# Fitting a helical minibinder to cytochrome c6

The starting design is an 82-residue minibinder that lays three helices against chloroplastic cytochrome c6, a photosynthetic electron carrier from Chlamydomonas reinhardtii. All structures and binding outcomes here are predicted rather than measured.

Target: ADLALGAQVFNGNCAACHMGGRNSVMPEKTLDKAALEQYLDGGFKVESIIYQVENGKGAMPAWADRLSEEEIQAVAEYVFKQATDAAWKY

Starting design: SIYRIFRLMLENFIKGMSRKEQIKGLKIVLRSNKRHRKDFRKTYKAYKKAGEKELAQEYKIALKNFKINIKVLEDMIAELES

Predicted complex (target, then binder):
């Protein structure tokens, strides 16, 4: 896992809506582990995060045309680690 | 505040990097935020013109946050370059 790349991708692309692991558009659908377990199609796993980043969902745009596979893998692993470690403490 | 939260995230991101690497990394993040603000502005205007008020409001929120993110990035880069 390239967590440095994942953080770079998150801060450059995702944080406008997801800063601090939050959700500016749908406040209840945070990036905390419990919220991802409840709302993420496919459950709380890296593969499910990748799918949603690639394809989008609702107001979240699809990122497959904007980010490389390496960038999507890295940011999904970063989000997974942040949620697993309860590290969205801001 | 959104400014403080994003700044703390960026401080964690650059922790342990050299000053030159910090500036380079922050500039990459800055360019990405600027590109997305431009793209989201176009989408916002299209939704607003089409009468899609709920979607337009969601994009308006994102645009406000991109502006804040850009400010944080510019402040941090300026501090490192001074």
């Amino acid at each position: 896992a390239d967590l440095a790349l994942g953080a770079q991708v998150f801060n450059g692309n995702c944080a406008a809506c997801h800063m601090g692991g939050r959700n500016s558009v749908m406040p209840e659908k945070t990036l905390d582990k419990a919220a991802l377990e409840q709302y993420l199609d496919g459950g709380f796993k890296v593969e499910s995060i990748i799918y949603q980043v690639e394809n989008g969902k609702g107001a979240m745009p699809a990122w497959a045309d904007r980010l490389s596979e390496e960038e999507i893998q890295a940011v999904a692993e970063y989000v997974f680690k942040q949620a697993t470690d309860a590290a969205w403490k801001y | 505040s959104i400014y403080r939260i994003f700044r703390l995230m960026l401080e964690n991101f650059i922790k342990g990097m050299s000053r030159k690497e910090q500036i380079k990394g922050l500039k990459i993040v800055l360019r990405s935020n600027k590109r997305h603000r431009k793209d989201f502005r176009k989408t916002y205007k299209a939704y607003k013109k089409a009468g899609e008020k709920e979607l337009a409001q969601e994009y308006k929120i994102a645009l406000k946050n991109f502006k804040i993110n850009i400010k944080v990035l510019e402040d941090m880069i300026a501090e490192l370059e001074s």

Helix 1 rests hydrophobic side chains on a target surface that includes Ala7, Met19 and Tyr90. Helix 2 hydrogen-bonds to the target's Asn11, Gly12 and Asn13, while helix 3 meets its Ala16, Ser24 and Val25.

Substitutions are always in the binder. Each design is compared with its parent, the best design so far, and its substitutions carry forward only if it becomes the new parent.

## Around the target's Asn11 and Ala16

Binder Asn33 hydrogen-bonds to the backbone of target Asn11, and binder Phe66 rests on target Ala16. Does changing asparagine 33 to glutamine and phenylalanine 66 to leucine bring about stronger binding?

Result: No, predicted binding weakens. The design cannot be placed reliably on the target, so contacts offer no explanation.

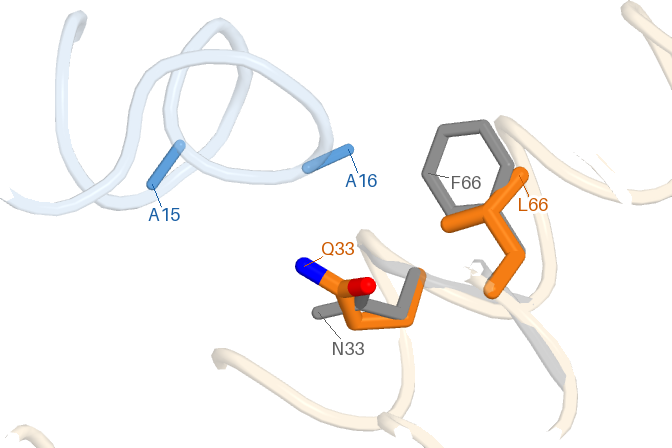
Asparagine 33 to glutamine and phenylalanine 66 to leucine are overlaid, old side chains gray and new ones orange, with target Ala15 and Ala16 in blue. Throughout, dashed lines are the polar contacts of just the one model drawn; the discussion ignores those that don't recur across predictions.

Binder Val29 lies against target Asn11. How does predicted affinity respond to changing valine 29 to asparagine?

Result: Predicted affinity rises, making this the parent. The binder shifts, and Asn29 only grazes target Asn11, Ala15 and Met19. Binder Phe13 gains contact with target Asn11 and binder Asn33 with target Ala16, while binder Ile2 and Ile5 leave target Met19. The benefit may come from this reseating.

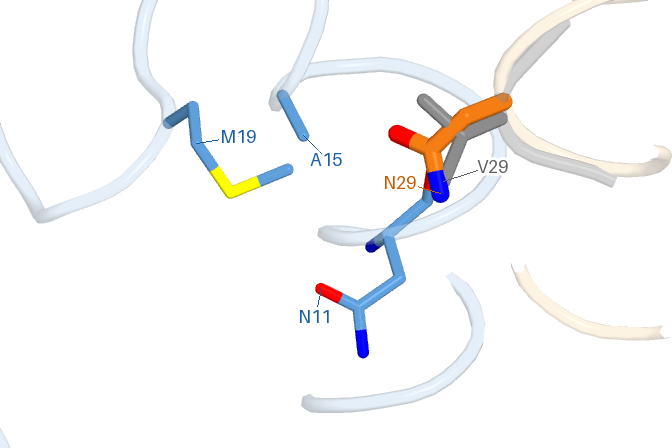
Valine 29 to asparagine is overlaid beside target Asn11, Ala15 and Met19.

Binder Phe13 now touches target Asn11 and Met19, binder Ile28 brushes target Asn11 and Gly12, and binder Asp39 forms a salt bridge with target Arg66. What is changing phenylalanine 13 to glutamate, isoleucine 28 to serine and aspartate 39 to histidine likely to do to binding?

Result: It is predicted to diminish it greatly. No dependable pose emerges. Losing both nonpolar surface and a charge pair could be responsible.

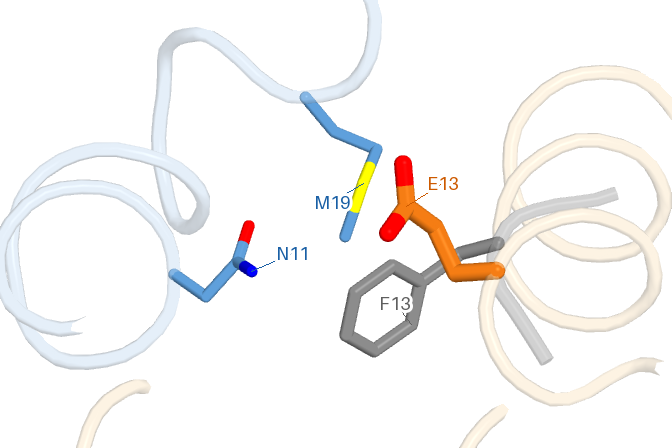
Phenylalanine 13 to glutamate appears with target Asn11 and Met19.

Binder Asn29 skims target Asn11, Ala15 and Met19. Does the asparagine 29 to tyrosine design hold the target more tightly?

Result: Seemingly not; its predicted grip loosens sharply. Its placement is uncertain, but the ring may be too bulky for a space that accepts valine or asparagine.

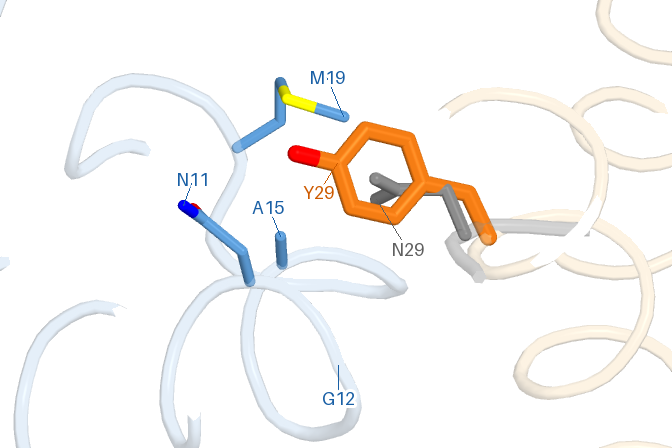
Asparagine 29 to tyrosine appears with target Asn11, Gly12, Ala15 and Met19.

Binder Asn69 hydrogen-bonds to the backbone of target Ala16. Does changing asparagine 69 to glutamine strengthen binding?

Result: No; predicted binding roughly matches the parent's. The longer amide keeps the same bond, and new hydrogen bonds elsewhere bring no evident benefit.

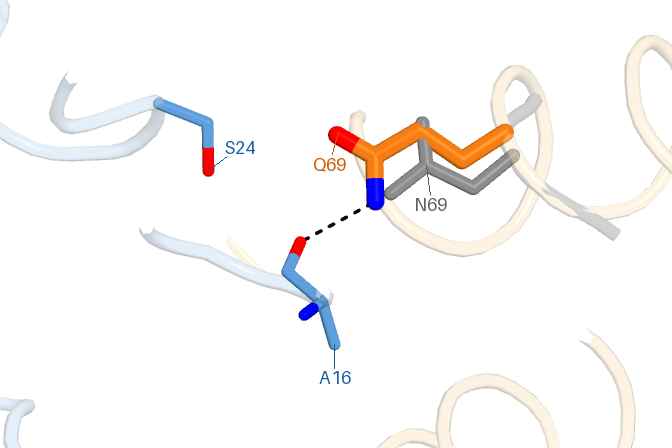
Asparagine 69 to glutamine appears with target Ala16 and Ser24.

## Toward the target's Trp63 and Ala59

Binder Ser32, His36 and Asn69 hydrogen-bond to the target backbone at Gly12, Asn13 and Ala16, respectively; the histidine also touches target Ala16 and Trp63. How does predicted affinity respond to changing serine 32 to glutamine, histidine 36 to serine and asparagine 69 to glutamine?

Result: Predicted affinity holds about steady. In a shifted pose, binder Gln32 rests on target Gly12, binder Ser36 hardly reaches the surface, and binder Gln69 keeps its bond while covering target Ala15, Ala16 and Met19. Added packing may offset the lost hydrogen bonds.

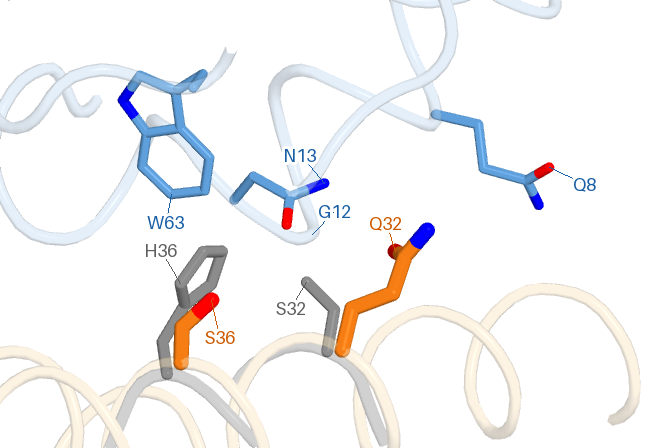
Histidine 36 to serine and serine 32 to glutamine are overlaid near target Gly12, Asn13 and Trp63.

Binder Glu58 and Asn69 hydrogen-bond to the target backbone at Ala59 and Ala16, respectively. What is changing glutamate 58 to alanine and asparagine 69 to glutamine likely to do?

Result: It is predicted to enhance binding greatly, and this becomes the parent. The binder moves, setting its Ala58 against target Val25 and bonding its Gln69 to the backbone of target Asn11. Binder Ile2 and Ile5 return to target Met19. Since glutamine alone changes little, the alanine probably matters, perhaps jointly with it: a small nonpolar group suits a valine neighbor and avoids burying a charge.

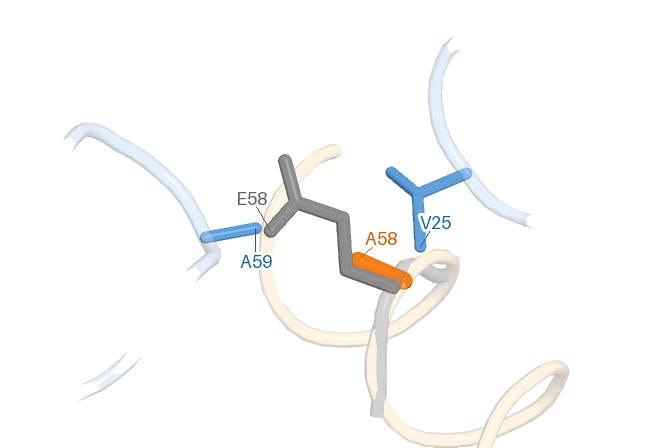
Glutamate 58 to alanine is overlaid near target Val25 and Ala59.

## Helix 1 and its surroundings

Binder Phe6 covers target Ala15, Ala16 and Met19, and binder Phe13 covers target Ala7 and Gln8. Does the design changing phenylalanine 6 to aspartate and phenylalanine 13 to valine hold on more tightly?

Result: Seemingly not; its modelled grip is far looser. Binder Asp6 retains only target Met19, and binder Val13 just brushes target Asn11. Removing both rings and adding a charge probably undermines the hydrophobic face of helix 1.

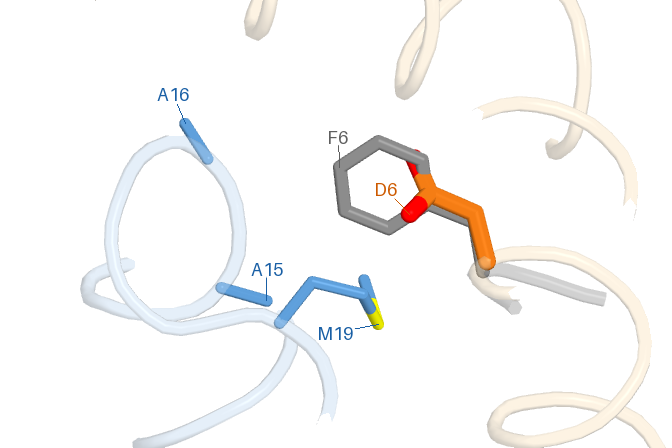
Phenylalanine 6 to aspartate appears with target Ala15, Ala16 and Met19.

Binder Asn12 has no consistent target partner, while binder Phe13 sits on target Ala7 and Gln8. Does changing asparagine 12 to proline and phenylalanine 13 to tyrosine bring about stronger binding?

Result: No, predicted binding weakens greatly. The tyrosine hydrogen-bonds to target Tyr78 and Gln82, but the start of helix 1 loses contacts with target Met19 and Ala15. Proline lacks the backbone NH a helix uses and may distort this one, though its effect is not isolated.

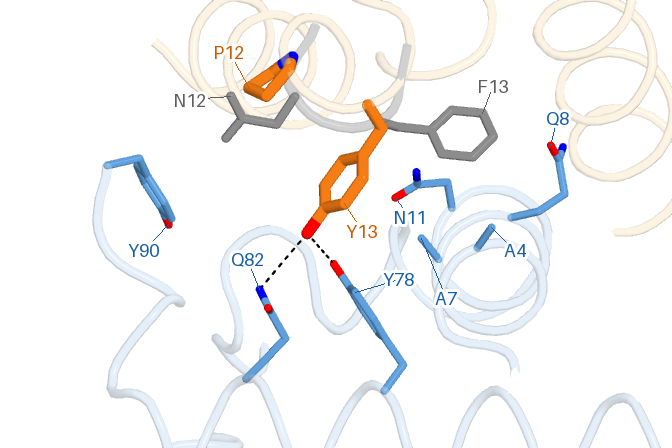
Phenylalanine 13 to tyrosine and asparagine 12 to proline appear with target Ala7, Gln8, Tyr78 and Gln82.

Binder Leu8 grazes target Tyr90, and binder Leu55 rests on target Ala59. What happens to predicted affinity on changing leucine 8 to tyrosine and leucine 55 to asparagine?

Result: Predicted affinity stays about level. The new tyrosine settles against target Tyr90, while the asparagine only skims target Gly58 and Ala59. The effects may cancel.

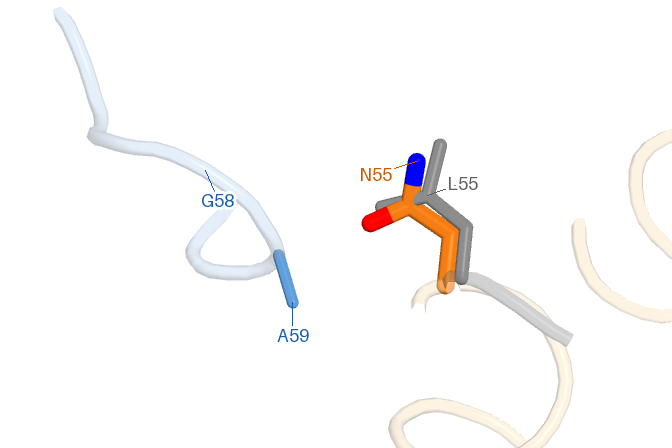
Leucine 55 to asparagine appears with target Gly58 and Ala59.

Binder Ile5 touches target Met19 and Tyr90, binder Leu10 touches target Asn11, and binder Asn65 hydrogen-bonds to the target's Ser24 and Ala16 backbone. What is changing isoleucine 5 to glutamate, leucine 10 to asparagine and asparagine 65 to methionine likely to do?

Result: It is expected to diminish binding. The glutamate pairs with target Arg22 but leaves target Tyr90, binder Asn10 has no stable contact, and the methionine packs without either hydrogen bond. Together these losses plausibly outweigh the salt bridge.

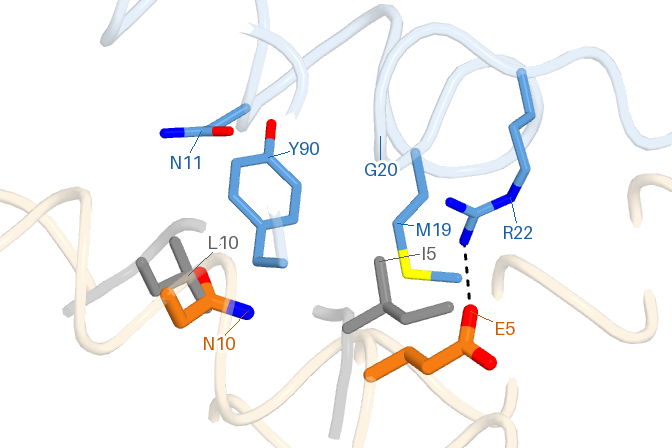
Isoleucine 5 to glutamate and leucine 10 to asparagine appear with target Asn11, Met19, Arg22 and Tyr90.

Binder Ile5 spans target Met19 and Tyr90, while binder Asn12 lacks a regular contact. Does the design changing isoleucine 5 to glutamate and asparagine 12 to tyrosine hold on more tightly?

Result: Seemingly not; its predicted grip stays similar. The glutamate keeps both contacts and adds a salt bridge to target Arg22, and the new tyrosine meets target Lys89. Binder Met9, however, leaves target Phe10 and Met19, possibly offsetting those gains.

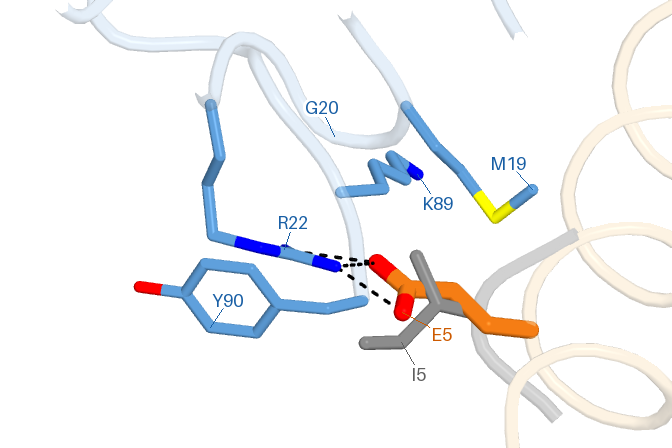
Isoleucine 5 to glutamate appears with target Met19, Arg22, Lys89 and Tyr90.

## Around the target's Gln8

The backbone of binder Gly25 hydrogen-bonds to target Gln8, and binder Tyr59 lightly touches target Ala59 and Pro61. Does changing glycine 25 to histidine and tyrosine 59 to tryptophan strengthen binding?

Result: No, predicted binding weakens. The backbone bond survives and the tryptophan rests on target Pro61. Target Arg66 gains favorable partners but also nears the like-charged binder Arg35, so the contacts give no clear explanation.

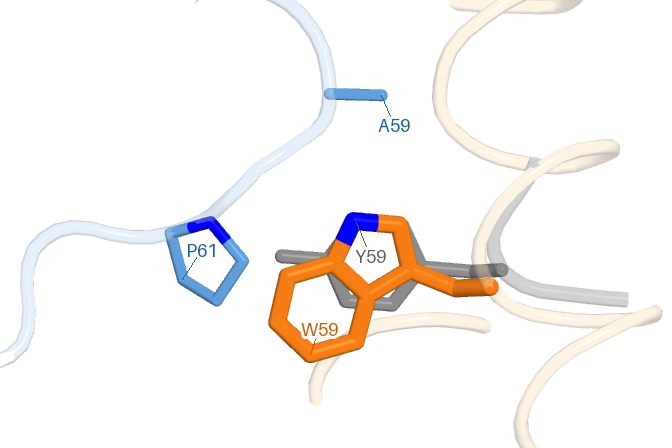
Tyrosine 59 to tryptophan appears with target Ala59 and Pro61.

Binder Ile2 touches target Met19, binder Leu8 grazes target Tyr90, and binder Asn29 lies on target Asn11. How does predicted affinity respond to changing isoleucine 2 to lysine, leucine 8 to methionine and asparagine 29 to valine?

Result: Predicted affinity rises sharply, giving a new parent. The lysine keeps the contact with target Met19, the flexible methionine packs against target Tyr90, and the valine meets target Gln8 and Asn11. Fuller packing may explain the gain. Valine returns here in a changed setting, and no single substitution can take the credit.

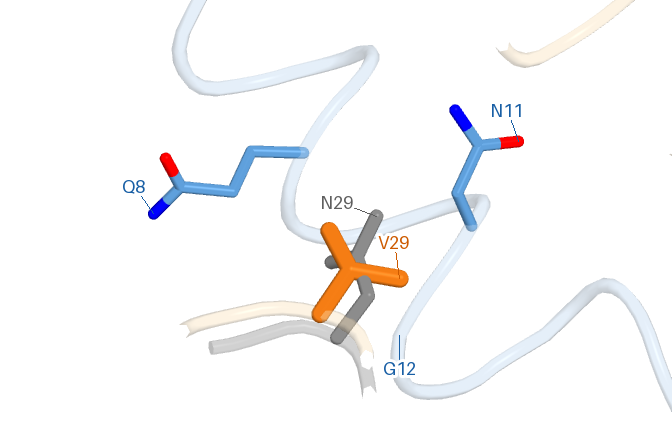
Asparagine 29 to valine appears with target Gln8, Asn11 and Gly12.

Binder Phe13 lies over target Ala7 and Gln8, and binder Asn33 bonds to the backbone of target Asn11. What is changing phenylalanine 13 to isoleucine and asparagine 33 to serine likely to do?

Result: It is predicted to diminish binding greatly. The isoleucine touches target Ala7 and Asn11, while the shorter serine loses the hydrogen bond. Either the missing ring or the missing bond could contribute.

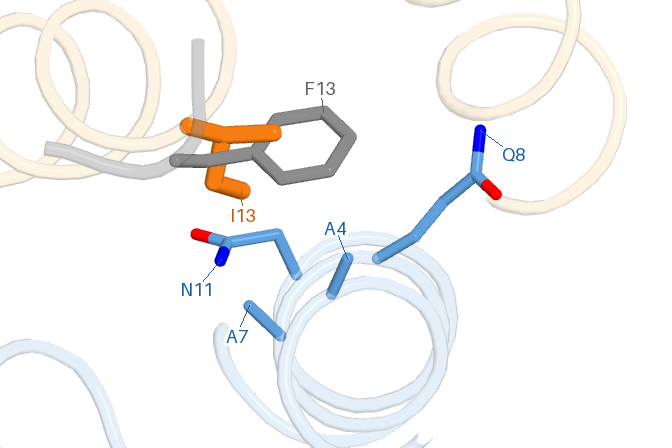
Phenylalanine 13 to isoleucine appears with target Ala7, Gln8 and Asn11.

## The target's Met19 and Tyr90 patch

Binder Ile5 still bridges target Met19 and Tyr90. Does the isoleucine 5 to asparagine design hold on more tightly?

Result: Seemingly not; its computed grip loosens greatly. The asparagine scarcely reaches either residue, and binder Met8 and Met9 also lose target Tyr90. This short polar side chain apparently cannot support the surrounding hydrophobic cluster.

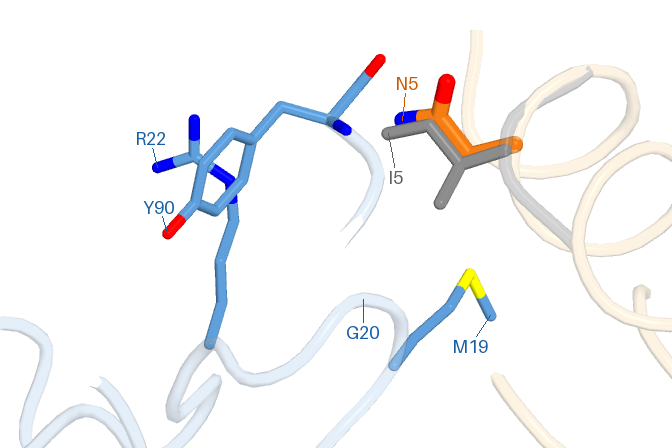
Isoleucine 5 to asparagine appears with target Met19 and Tyr90.

Binder Ile5 occupies that same patch, and binder Phe66 touches target Ala16. Does changing isoleucine 5 to threonine and phenylalanine 66 to tryptophan bring about stronger binding?

Result: No; predicted binding is about the parent's. Threonine keeps both contacts, perhaps because it branches like isoleucine. The tryptophan spreads over target Gly12, Asn13 and Ala16, and could be masking a cost.

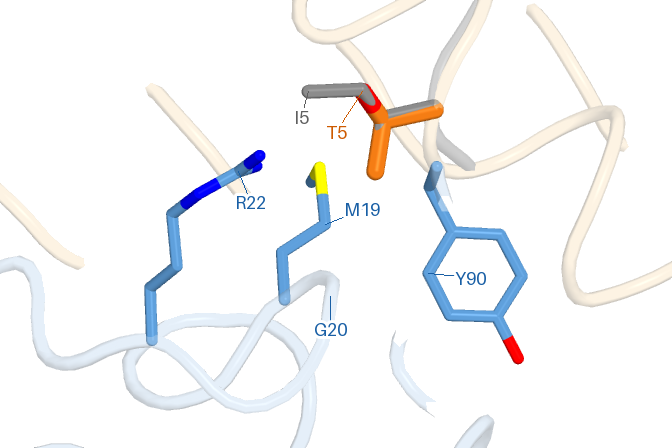
Isoleucine 5 to threonine appears with target Met19 and Tyr90.

## The target's Gln8 and Asn13 amides

Binder Phe13 rests on target Ala7 and Gln8, while binder His36 hydrogen-bonds to target Asn13 and touches target Trp63. What happens to predicted affinity on changing phenylalanine 13 to tyrosine and histidine 36 to asparagine?

Result: Predicted affinity rises, and both substitutions are kept. The tyrosine preserves the ring's packing and adds a hydrogen bond to target Gln8. Binder Asn36 retains the histidine's partners and bonds to the backbone of target Gly12, which binder Ser32 stops doing. Binder Phe40 also reaches target Trp63. Better polar pairing with packing intact is a plausible reason, though the two substitutions cannot be separated.

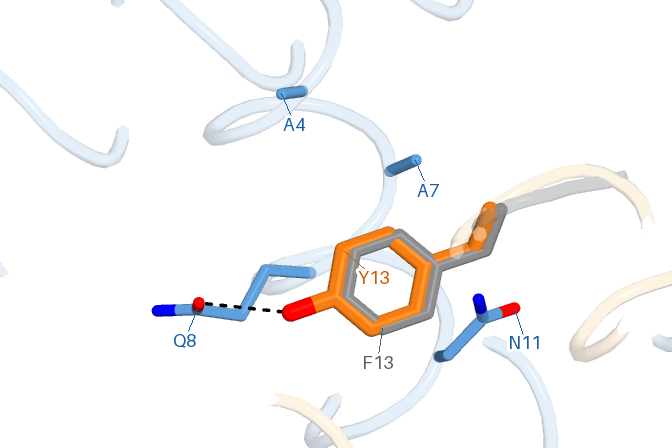
Phenylalanine 13 to tyrosine appears with target Ala7, Gln8 and Asn11.

## The whole interface

That design is the best overall, with a confidently modelled interface and far stronger predicted binding than the start. It carries isoleucine 2 to lysine, leucine 8 to methionine, phenylalanine 13 to tyrosine, histidine 36 to asparagine, glutamate 58 to alanine and asparagine 69 to glutamine.

Final design: SKYRIFRMMLENYIKGMSRKEQIKGLKIVLRSNKRNRKDFRKTYKAYKKAGEKELAQAYKIALKNFKIQIKVLEDMIAELES

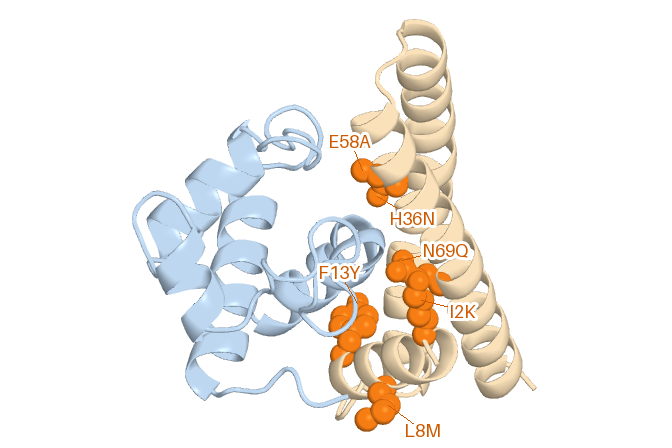
The final complex shows the target in pale blue and the binder in pale orange, with side chains that differ from the start as orange spheres.

The predictions favor a binder whose positions 5, 6, 8 and 9 pack, mainly through nonpolar side chains, over target Ala15, Met19 and Tyr90. They favor aromatic rings at binder positions 6 and 13, the latter lying on target Ala7 and Gln8. Amides at binder positions 33, 36, 65 and 69 suit the target's exposed backbone from Asn11 to Ala16. Compact side chains fit best at binder position 29, beside target Asn11, and apparently at 58, beside target Val25.

The clearest things to avoid in the binder, each tested alone, are tyrosine at 29 and asparagine at 5, although position 5 accepts threonine or glutamate in designs that preserve its packing. On the less direct evidence of combined substitutions, the predictions also disfavor proline within helix 1, removal of that helix's interface rings, and loss of the hydrogen bonds from binder Asn33 and Asn65.